Interviewer: What is the target?

Designer: A bacterial universal stress protein. The binder is a nanobody, numbered sequentially along its chain rather than by an antibody scheme.

Interviewer: The target sequence is: MPVPMEIRTILVPVDGGPPSEAAVRYALSLAQEERTTLVFCHVQVPVPGYVLDEPLPTGMNVESPEALAWWSAHVLERAQARAAQLGLNARTCSVRANPVRGILDVARAQGVDLIIMGTHGRHGAARALLGSVTEEVLRRANVPVLILPPAAPPRSSGNVDAEDPGALA

The starting nanobody is: QVQLQESGGGLVQPGGSLRLSCAASGSDVRFRDVGWYRQAPGKQREPVAISVSDGRTAYAEPVKGRFTISRDNAQNKVYLQMNSLKPEDTAVYYCWLQDEKTGIISWGQGTQVTVSS

In silico complex, binder last:
Amino acid sequence: MPVPMEIRTILVPVDGGPPSEAAVRYALSLAQEERTTLVFCHVQVPVPGYVLDEPLPTGMNVESPEALAWWSAHVLERAQARAAQLGLNARTCSVRANPVRGILDVARAQGVDLIIMGTHGRHGAARALLGSVTEEVLRRANVPVLILPPAAPPRSSGNVDAEDPGALA
Amino acid sequence: QVQLQESGGGLVQPGGSLRLSCAASGSDVRFRDVGWYRQAPGKQREPVAISVSDGRTAYAEPVKGRFTISRDNAQNKVYLQMNSLKPEDTAVYYCWLQDEKTGIISWGQGTQVTVSS
């Protein structure tokens, strides 16, 4: 795969759960303040409640359009705020589509040069090498796809603390 | 390019009311998801209200029963009616709108609401 001469626009799909965090962190570290635009995208699909980092408002049906839009705007605002804190250019994009089609359509419409995503969700390392969405995006994308492995396992020696990227001491 | 301009913020006493307005250009509010966020001093931004394209709404728990989101399709505006205001509602309020064609979310610049006795 040839290296593009210039990477100006990077698509980072976010799914609202911990697996997308590695992709977001890497994209934030790779982006250059005046040269790179990050496009965070979220594809609105129903999600089981156990994948949500924060509860929805009381009484909201988790499969309703308003719940999907609420969660989508929330996930995207958090990503954009992190980019803004670093002085980076970012756009946020929310679509109602099949996840693979949504990601590929945004990539085309935004003219992205690179897609950064994780291998799969919290279930993935034990079951398969790549999640089905990541595998199909890799197969169908017309631009490079950077795939990040799951977080390294904790050290096997004695007093080992796994560090949560969002936790402080 | 979608552009959003908020207005209607200001200083108000506890128990008072304000109506925030968000004028949109470059996209129809009628066919879009729209919403309001707020950021209080020293806190993270938090969602306040959302209205999806077919008119269904949702509200953050602290504002349920006090705040109402609505649209004026003829003037292409989104409103947030805020009643029974409390000091903890003091924040910068931002509107947002999702572009149907691109999926891009546009964010406004914010309007300050201050509730103090």

Where is the site?

Designer: It centers on a target helix running from Pro65 to Gln80 and a strand from Thr92 to Val95, with loop residues Thr58 and Arg96 nearby. The nanobody's framework and CDR2 lie against the helix, while CDR3 pairs with the strand. All structures and binding changes here are computational predictions, unconfirmed by measurement.

Interviewer: What happens with Arg56Tyr and Thr57Ala?

Designer: The pair is predicted to destabilize the complex severely. In CDR2, Arg56 lies against target Pro65 and forms a salt bridge with Glu66, which binder Thr57 only grazes. The variant has no reliable binding mode. Tyrosine cannot supply the positive charge, a plausible cause, though the two mutations aren't separated.

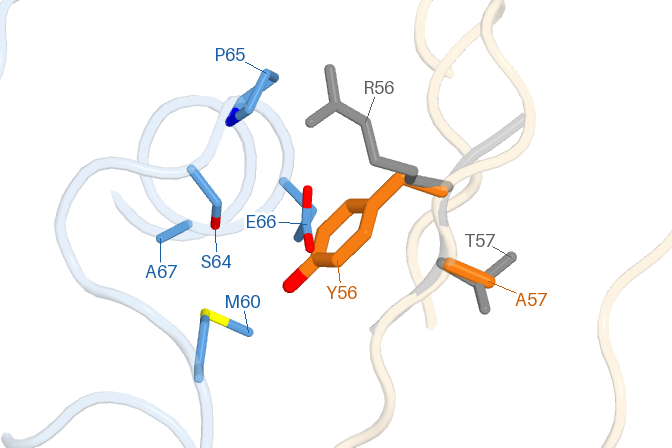
Arg56Tyr and Thr57Ala overlaid on the earlier pose near target Pro65 and Glu66, with old side chains gray, new ones orange and target residues blue. Dashes in these pictures mark polar contacts in a single prediction; the description keeps to bonds found in a majority of the models.

Interviewer: And Ile104Glu?

Designer: Predicted affinity decreases sharply. Ile104, in CDR3, rests against target Arg91 and Cys93, and with glutamate the nanobody cannot be placed with confidence. Despite the nearby arginine, this spot seems to need nonpolar contact more than a negative charge.

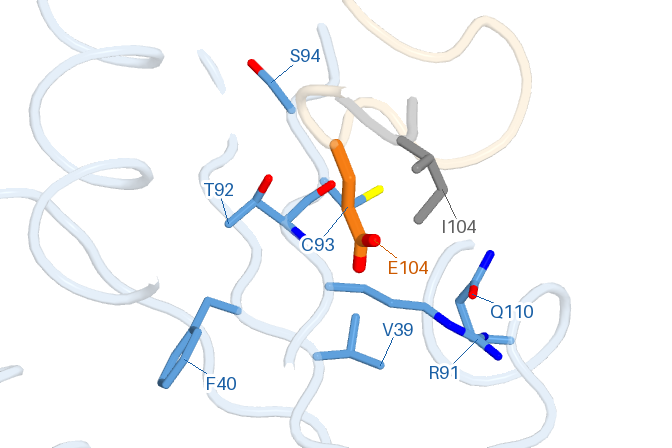
Ile104Glu overlaid on the earlier pose near target Arg91 and Cys93.

Interviewer: What about Asp33Trp with Gly103Leu?

Designer: That is expected to be a much weaker binder. Asp33 in CDR1 forms a salt bridge with target Arg96, and Gly103 in CDR3 makes a backbone hydrogen bond with target Ser94. No dependable pose remains. The lost charge or the added bulk could be responsible.

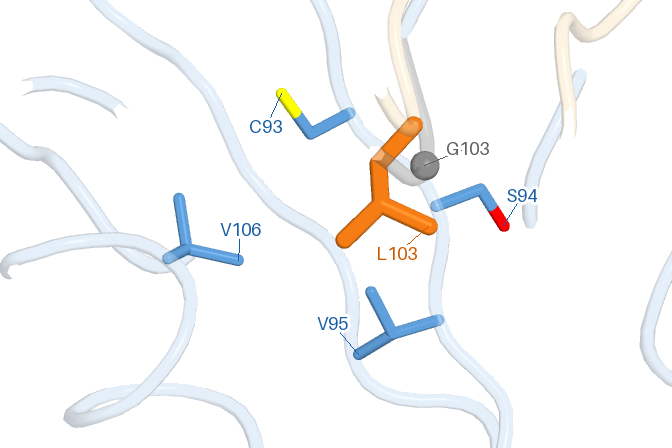
Gly103Leu beside target Cys93, Ser94 and Val95.

Interviewer: How do Arg56Lys and Tyr59Leu fare?

Designer: They are predicted to be very damaging, leaving the binding mode uncertain. Tyr59 in CDR2 only brushes target Pro57 and Trp70. Lysine keeps the charge at 56 but lacks arginine's broad, flat guanidinium group, which may suit target Glu66 better. The mutation at 59 could equally be at fault.

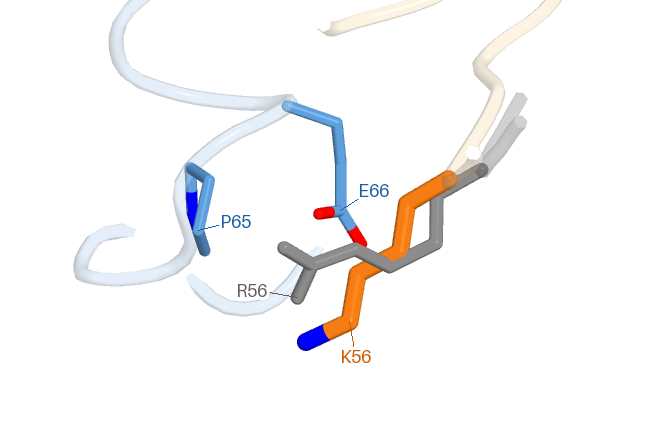
Arg56Lys beside target Pro65 and Glu66.

Interviewer: And Val52Ile?

Designer: It is predicted to stabilize the complex, and becomes the current lead. Valine at this CDR2 position touches target Glu66, while isoleucine reaches Pro65 as well. One extra carbon probably improves the fit against the start of the helix while preserving the branched shape.

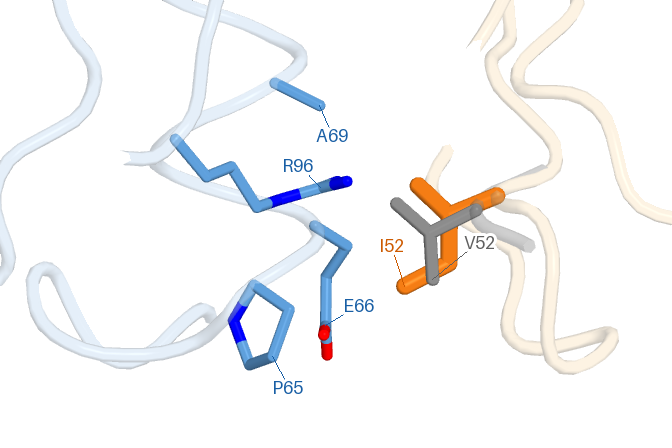
Val52Ile beside target Pro65, Glu66 and Ala69.

Interviewer: What does Asp54Gly do?

Designer: Predicted affinity falls steeply. Asp54 has no persistent contact with the target, yet the variant has no trustworthy pose, so contacts don't explain this. Glycine might loosen the CDR2 turn between binder Ile52 and Arg56.

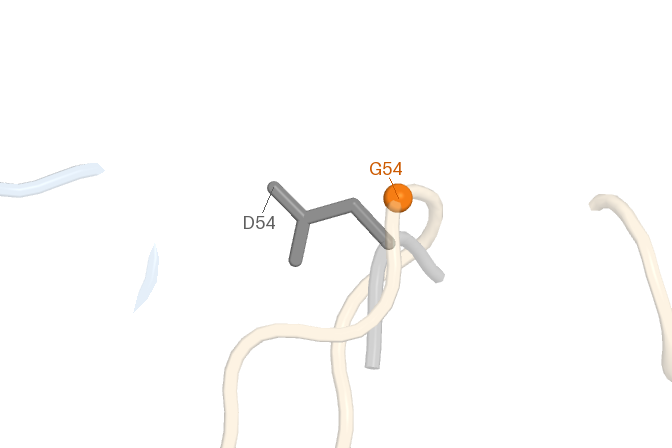
Asp54Gly, with no target residue close enough to be drawn.

Interviewer: How about Tyr59Trp with Gly103Met?

Designer: This variant is expected to be a weaker binder than the current lead. Trp59 stays as peripheral as tyrosine. Met103 keeps the backbone bond to target Ser94 and adds contacts with target Val95, Asp105 and Val106. Although other contacts appear too, hydrogen bonds vanish from binder Glu61 to target Thr58 and from binder Trp107 to target Gln80. The gains may come at the cost of fit elsewhere.

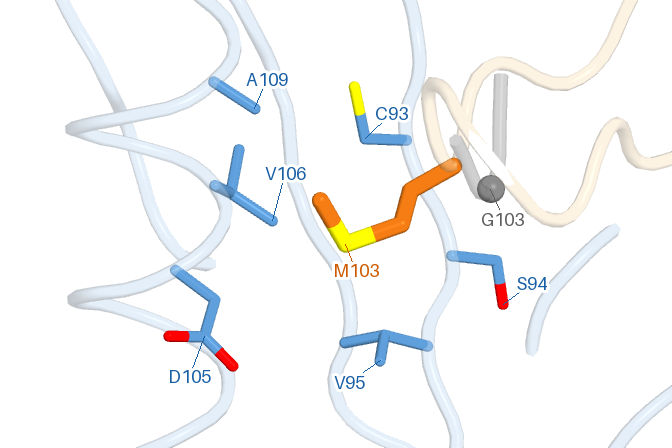
Gly103Met near target Ser94, Val95, Asp105 and Val106.

Interviewer: What about Glu100Lys with Ile105Phe?

Designer: Predicted affinity increases, making this the current lead. Both lie in CDR3, where position 100 has no lasting target contact before or after. Ile105 touches target Ser94 and forms a backbone bond with Thr92. Phenylalanine keeps both and adds side-chain contact with target Ala73, Leu76, Thr92 and Cys93, although binder Tyr37 loses its hydrogen bonds to the helix. Filling the space between helix and strand is the likely benefit, but the charge reversal may contribute.

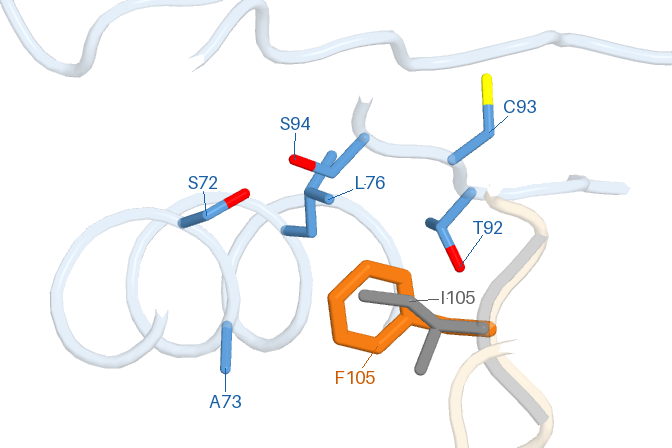
Ile105Phe among target Ala73, Leu76, Thr92, Cys93 and Ser94.

Interviewer: And Val34Ala with Phe105Leu?

Designer: The combination is predicted to be advantageous, so it takes over as the current lead. Position 34 in CDR1 stays away from the target. Leu105 keeps all of phenylalanine's partners, so an aromatic ring appears unnecessary. Contacts don't clearly explain the gain: leucine may fit more comfortably, or alanine may subtly adjust the nanobody's core.

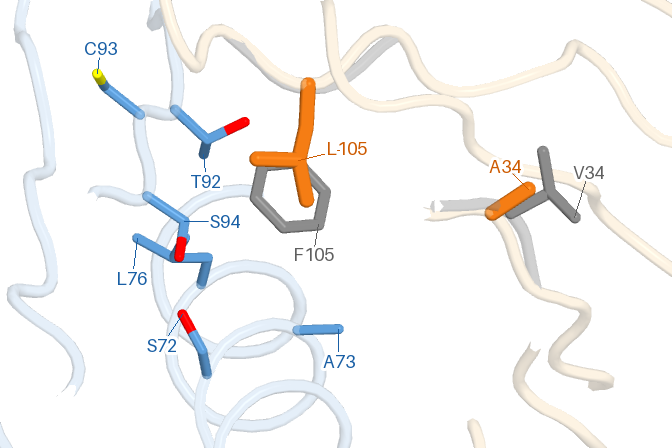
Phe105Leu and Val34Ala, with target Ala73, Leu76 and Thr92 through Ser94.

Interviewer: What comes of Gly103Tyr with Leu105Arg?

Designer: They are predicted to destabilize the complex. Tyr103 gains neighbors including target Val95, Val106 and Ala109, but loses glycine's backbone bond to Ser94. Arg105 retains the bond to target Thr92 while giving up leucine's nonpolar contacts, and binder Trp96 and Trp107 lose helix contacts. A charge probably suits that hydrophobic space poorly, though either mutation could be costly.

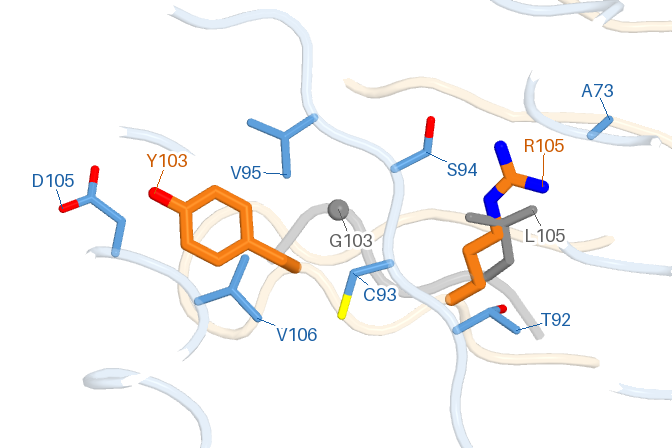
Leu105Arg and Gly103Tyr near target Ala73, Thr92 through Val95, and Val106.

Interviewer: And Arg56Phe alone?

Designer: It is predicted to be highly damaging, with no credible pose. Phenylalanine could in principle cover target Pro65, but cannot form the salt bridge to Glu66. This isolates position 56 and, taken with the lysine variant, suggests a preference for arginine itself.

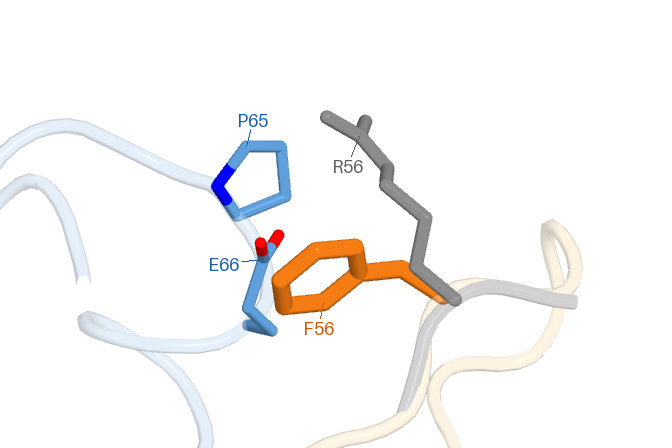
Arg56Phe overlaid on the earlier pose beside target Pro65 and Glu66.

Interviewer: How do Ile50Met and Trp96Tyr do?

Designer: Expect a far weaker binder. Ile50 in CDR2 sits against target Ala69 and Trp70, and Trp96 in CDR3 covers target Ala73. The variant's placement is unresolved. A more flexible chain and a smaller ring may match this nonpolar helix face less well, but their effects can't be separated.

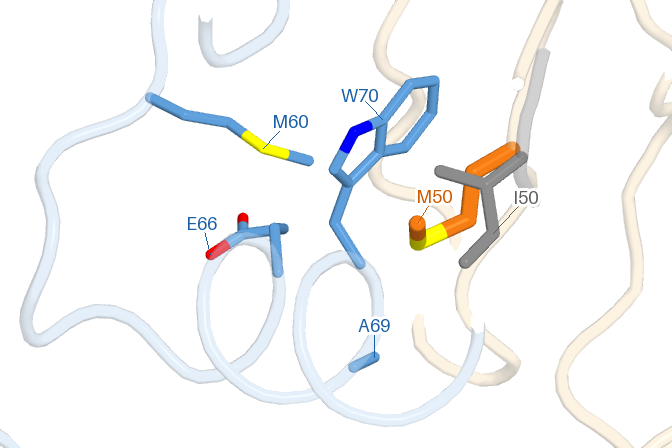
Ile50Met near target Met60, Glu66, Ala69 and Trp70.

Interviewer: What about Tyr59Arg with Thr102Gly?

Designer: Predicted affinity drops greatly, and no reliable pose emerges. Tyr59 is at the interface's edge, and Thr102 in CDR3 only skims target Cys93. Such light contacts don't account for the loss; altered loop shape is one possibility.

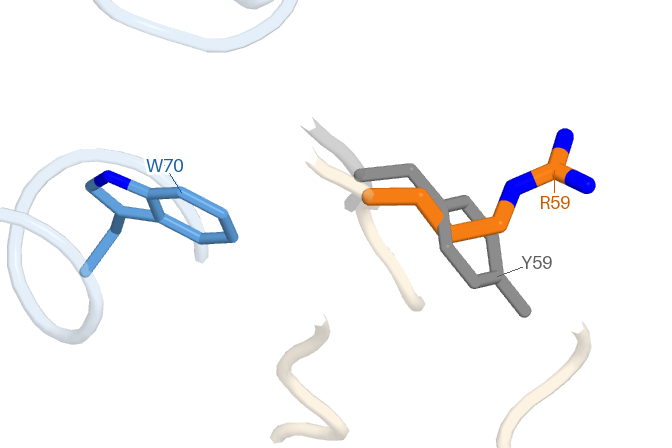
Tyr59Arg near target Trp70.

Interviewer: And Tyr59Pro with Leu105Trp?

Designer: These are predicted to destabilize the complex heavily, leaving its arrangement in doubt. Tryptophan may be too large for the space leucine fills beside target Ala73 and Leu76. Proline also removes a backbone hydrogen-bond donor and could distort the nanobody's strand at 59.

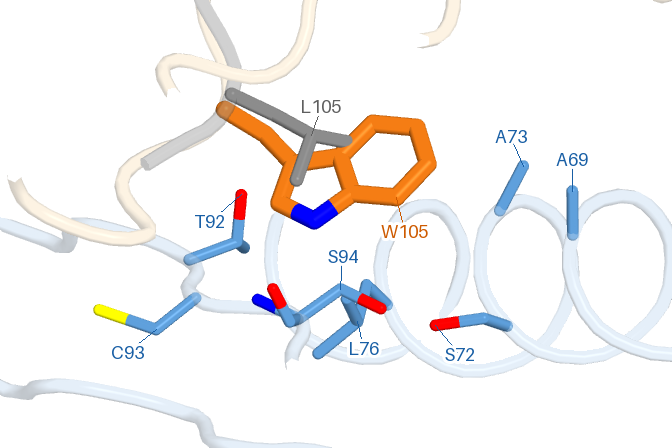
Leu105Trp among target Ala73, Leu76 and Thr92 through Ser94.

Interviewer: What happens with Ala58Leu and Trp96Ile?

Designer: The variant is expected to bind much more weakly, and lacks a convincing pose. Ala58 in CDR2 sits against target Glu66 and Trp70, where leucine may be crowded. Isoleucine at 96 removes the broad ring covering target Ala73. Both Trp96 replacements fare badly in the predictions, though neither comes alone.

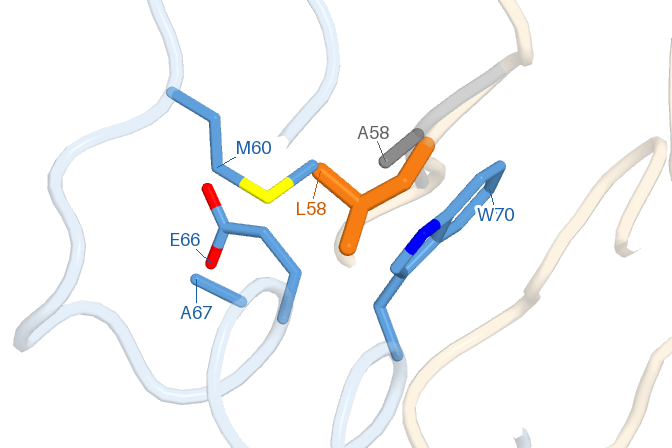
Ala58Leu overlaid on the earlier pose near target Met60, Glu66 and Trp70.

Interviewer: How about Tyr59Val with Gln98Leu?

Designer: Predicted affinity decreases. Val59 remains marginal, like tyrosine. Gln98 in CDR3 hydrogen-bonds to the backbone of target Ser94, whereas leucine can only lean against that residue. Binder Leu105 also loses target Cys93 and Ser94, and binder Ala58 loses target Trp70. The missing hydrogen bond may let CDR3 shift, though Val59 could share responsibility.

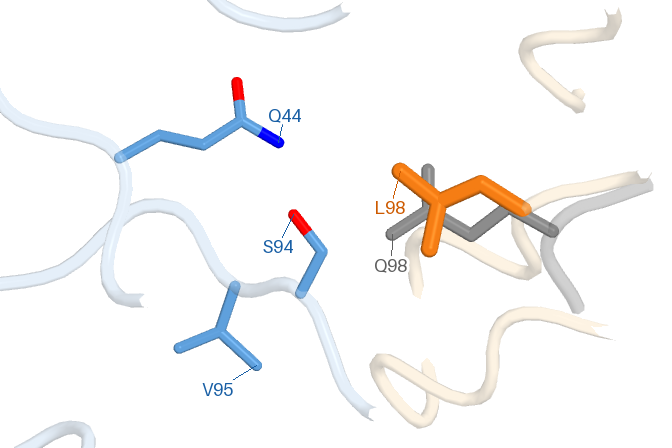
Gln98Leu near target Gln44, Ser94 and Val95.

Interviewer: And Asp33Gly?

Designer: It is predicted to be severely damaging, with no well-defined binding mode. Glycine removes the salt bridge to target Arg96. Since the tryptophan variant also fares badly, the missing negative charge is a simpler explanation than size.

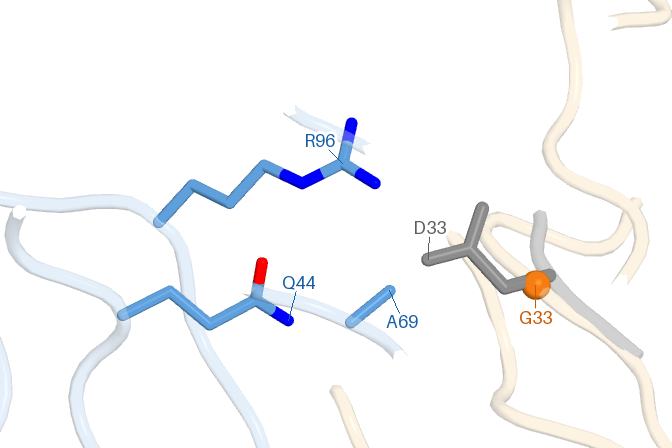
Asp33Gly overlaid on the earlier pose near target Gln44, Ala69 and Arg96.

Interviewer: Which design is best overall?

Designer: The one carrying Val34Ala, Val52Ile, Glu100Lys and Ile105Leu relative to the start. It is expected to be a much stronger binder than the original, and its interface is modelled with confidence.

Its sequence is: QVQLQESGGGLVQPGGSLRLSCAASGSDVRFRDAGWYRQAPGKQREPVAISISDGRTAYAEPVKGRFTISRDNAQNKVYLQMNSLKPEDTAVYYCWLQDKKTGILSWGQGTQVTVSS

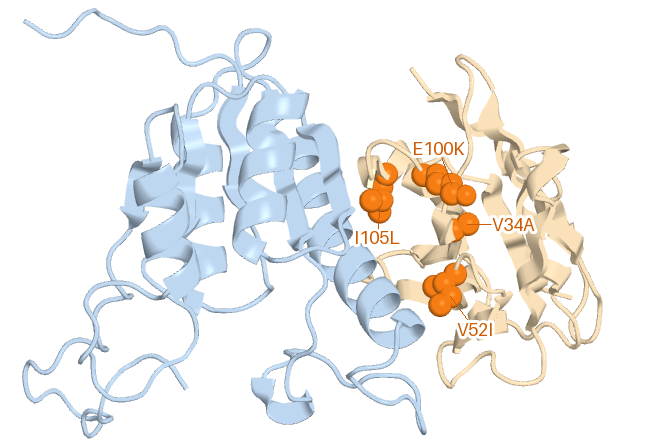
The whole final complex, with the target pale blue, the binder pale orange and side chains that differ from the start as orange spheres.

Interviewer: So what does this target want from a binder?

Designer: The predictions favor keeping the salt bridges from binder Asp33 to target Arg96 and from binder Arg56 to target Glu66. Along the helix, they favor close nonpolar contact: isoleucine at binder positions 50 and 52, a small Ala58 and a broad Trp96. The framework supports this, with Pro47 and Ala60 against target Trp70, Arg45 paired with target Glu77, and Trp107 bonded to target Gln80, although those positions aren't varied.

At the strand, they favor backbone pairing through binder Gly103 and Leu105, a hydrogen-bonding Gln98 and a nonpolar Ile104. Position 105 appears to want a moderately sized hydrophobic side chain, leucine or phenylalanine, spanning helix and strand.

They argue against removing either of those salt bridges, placing a charge at binder position 104 or 105, or adding bulk at 103, and for leaving binder Asp54 and Tyr59 alone despite their minimal contact. Evidence from paired mutations is less certain, so the firmest predictions concern Asp33, Ile52, Asp54, Arg56 and Ile104.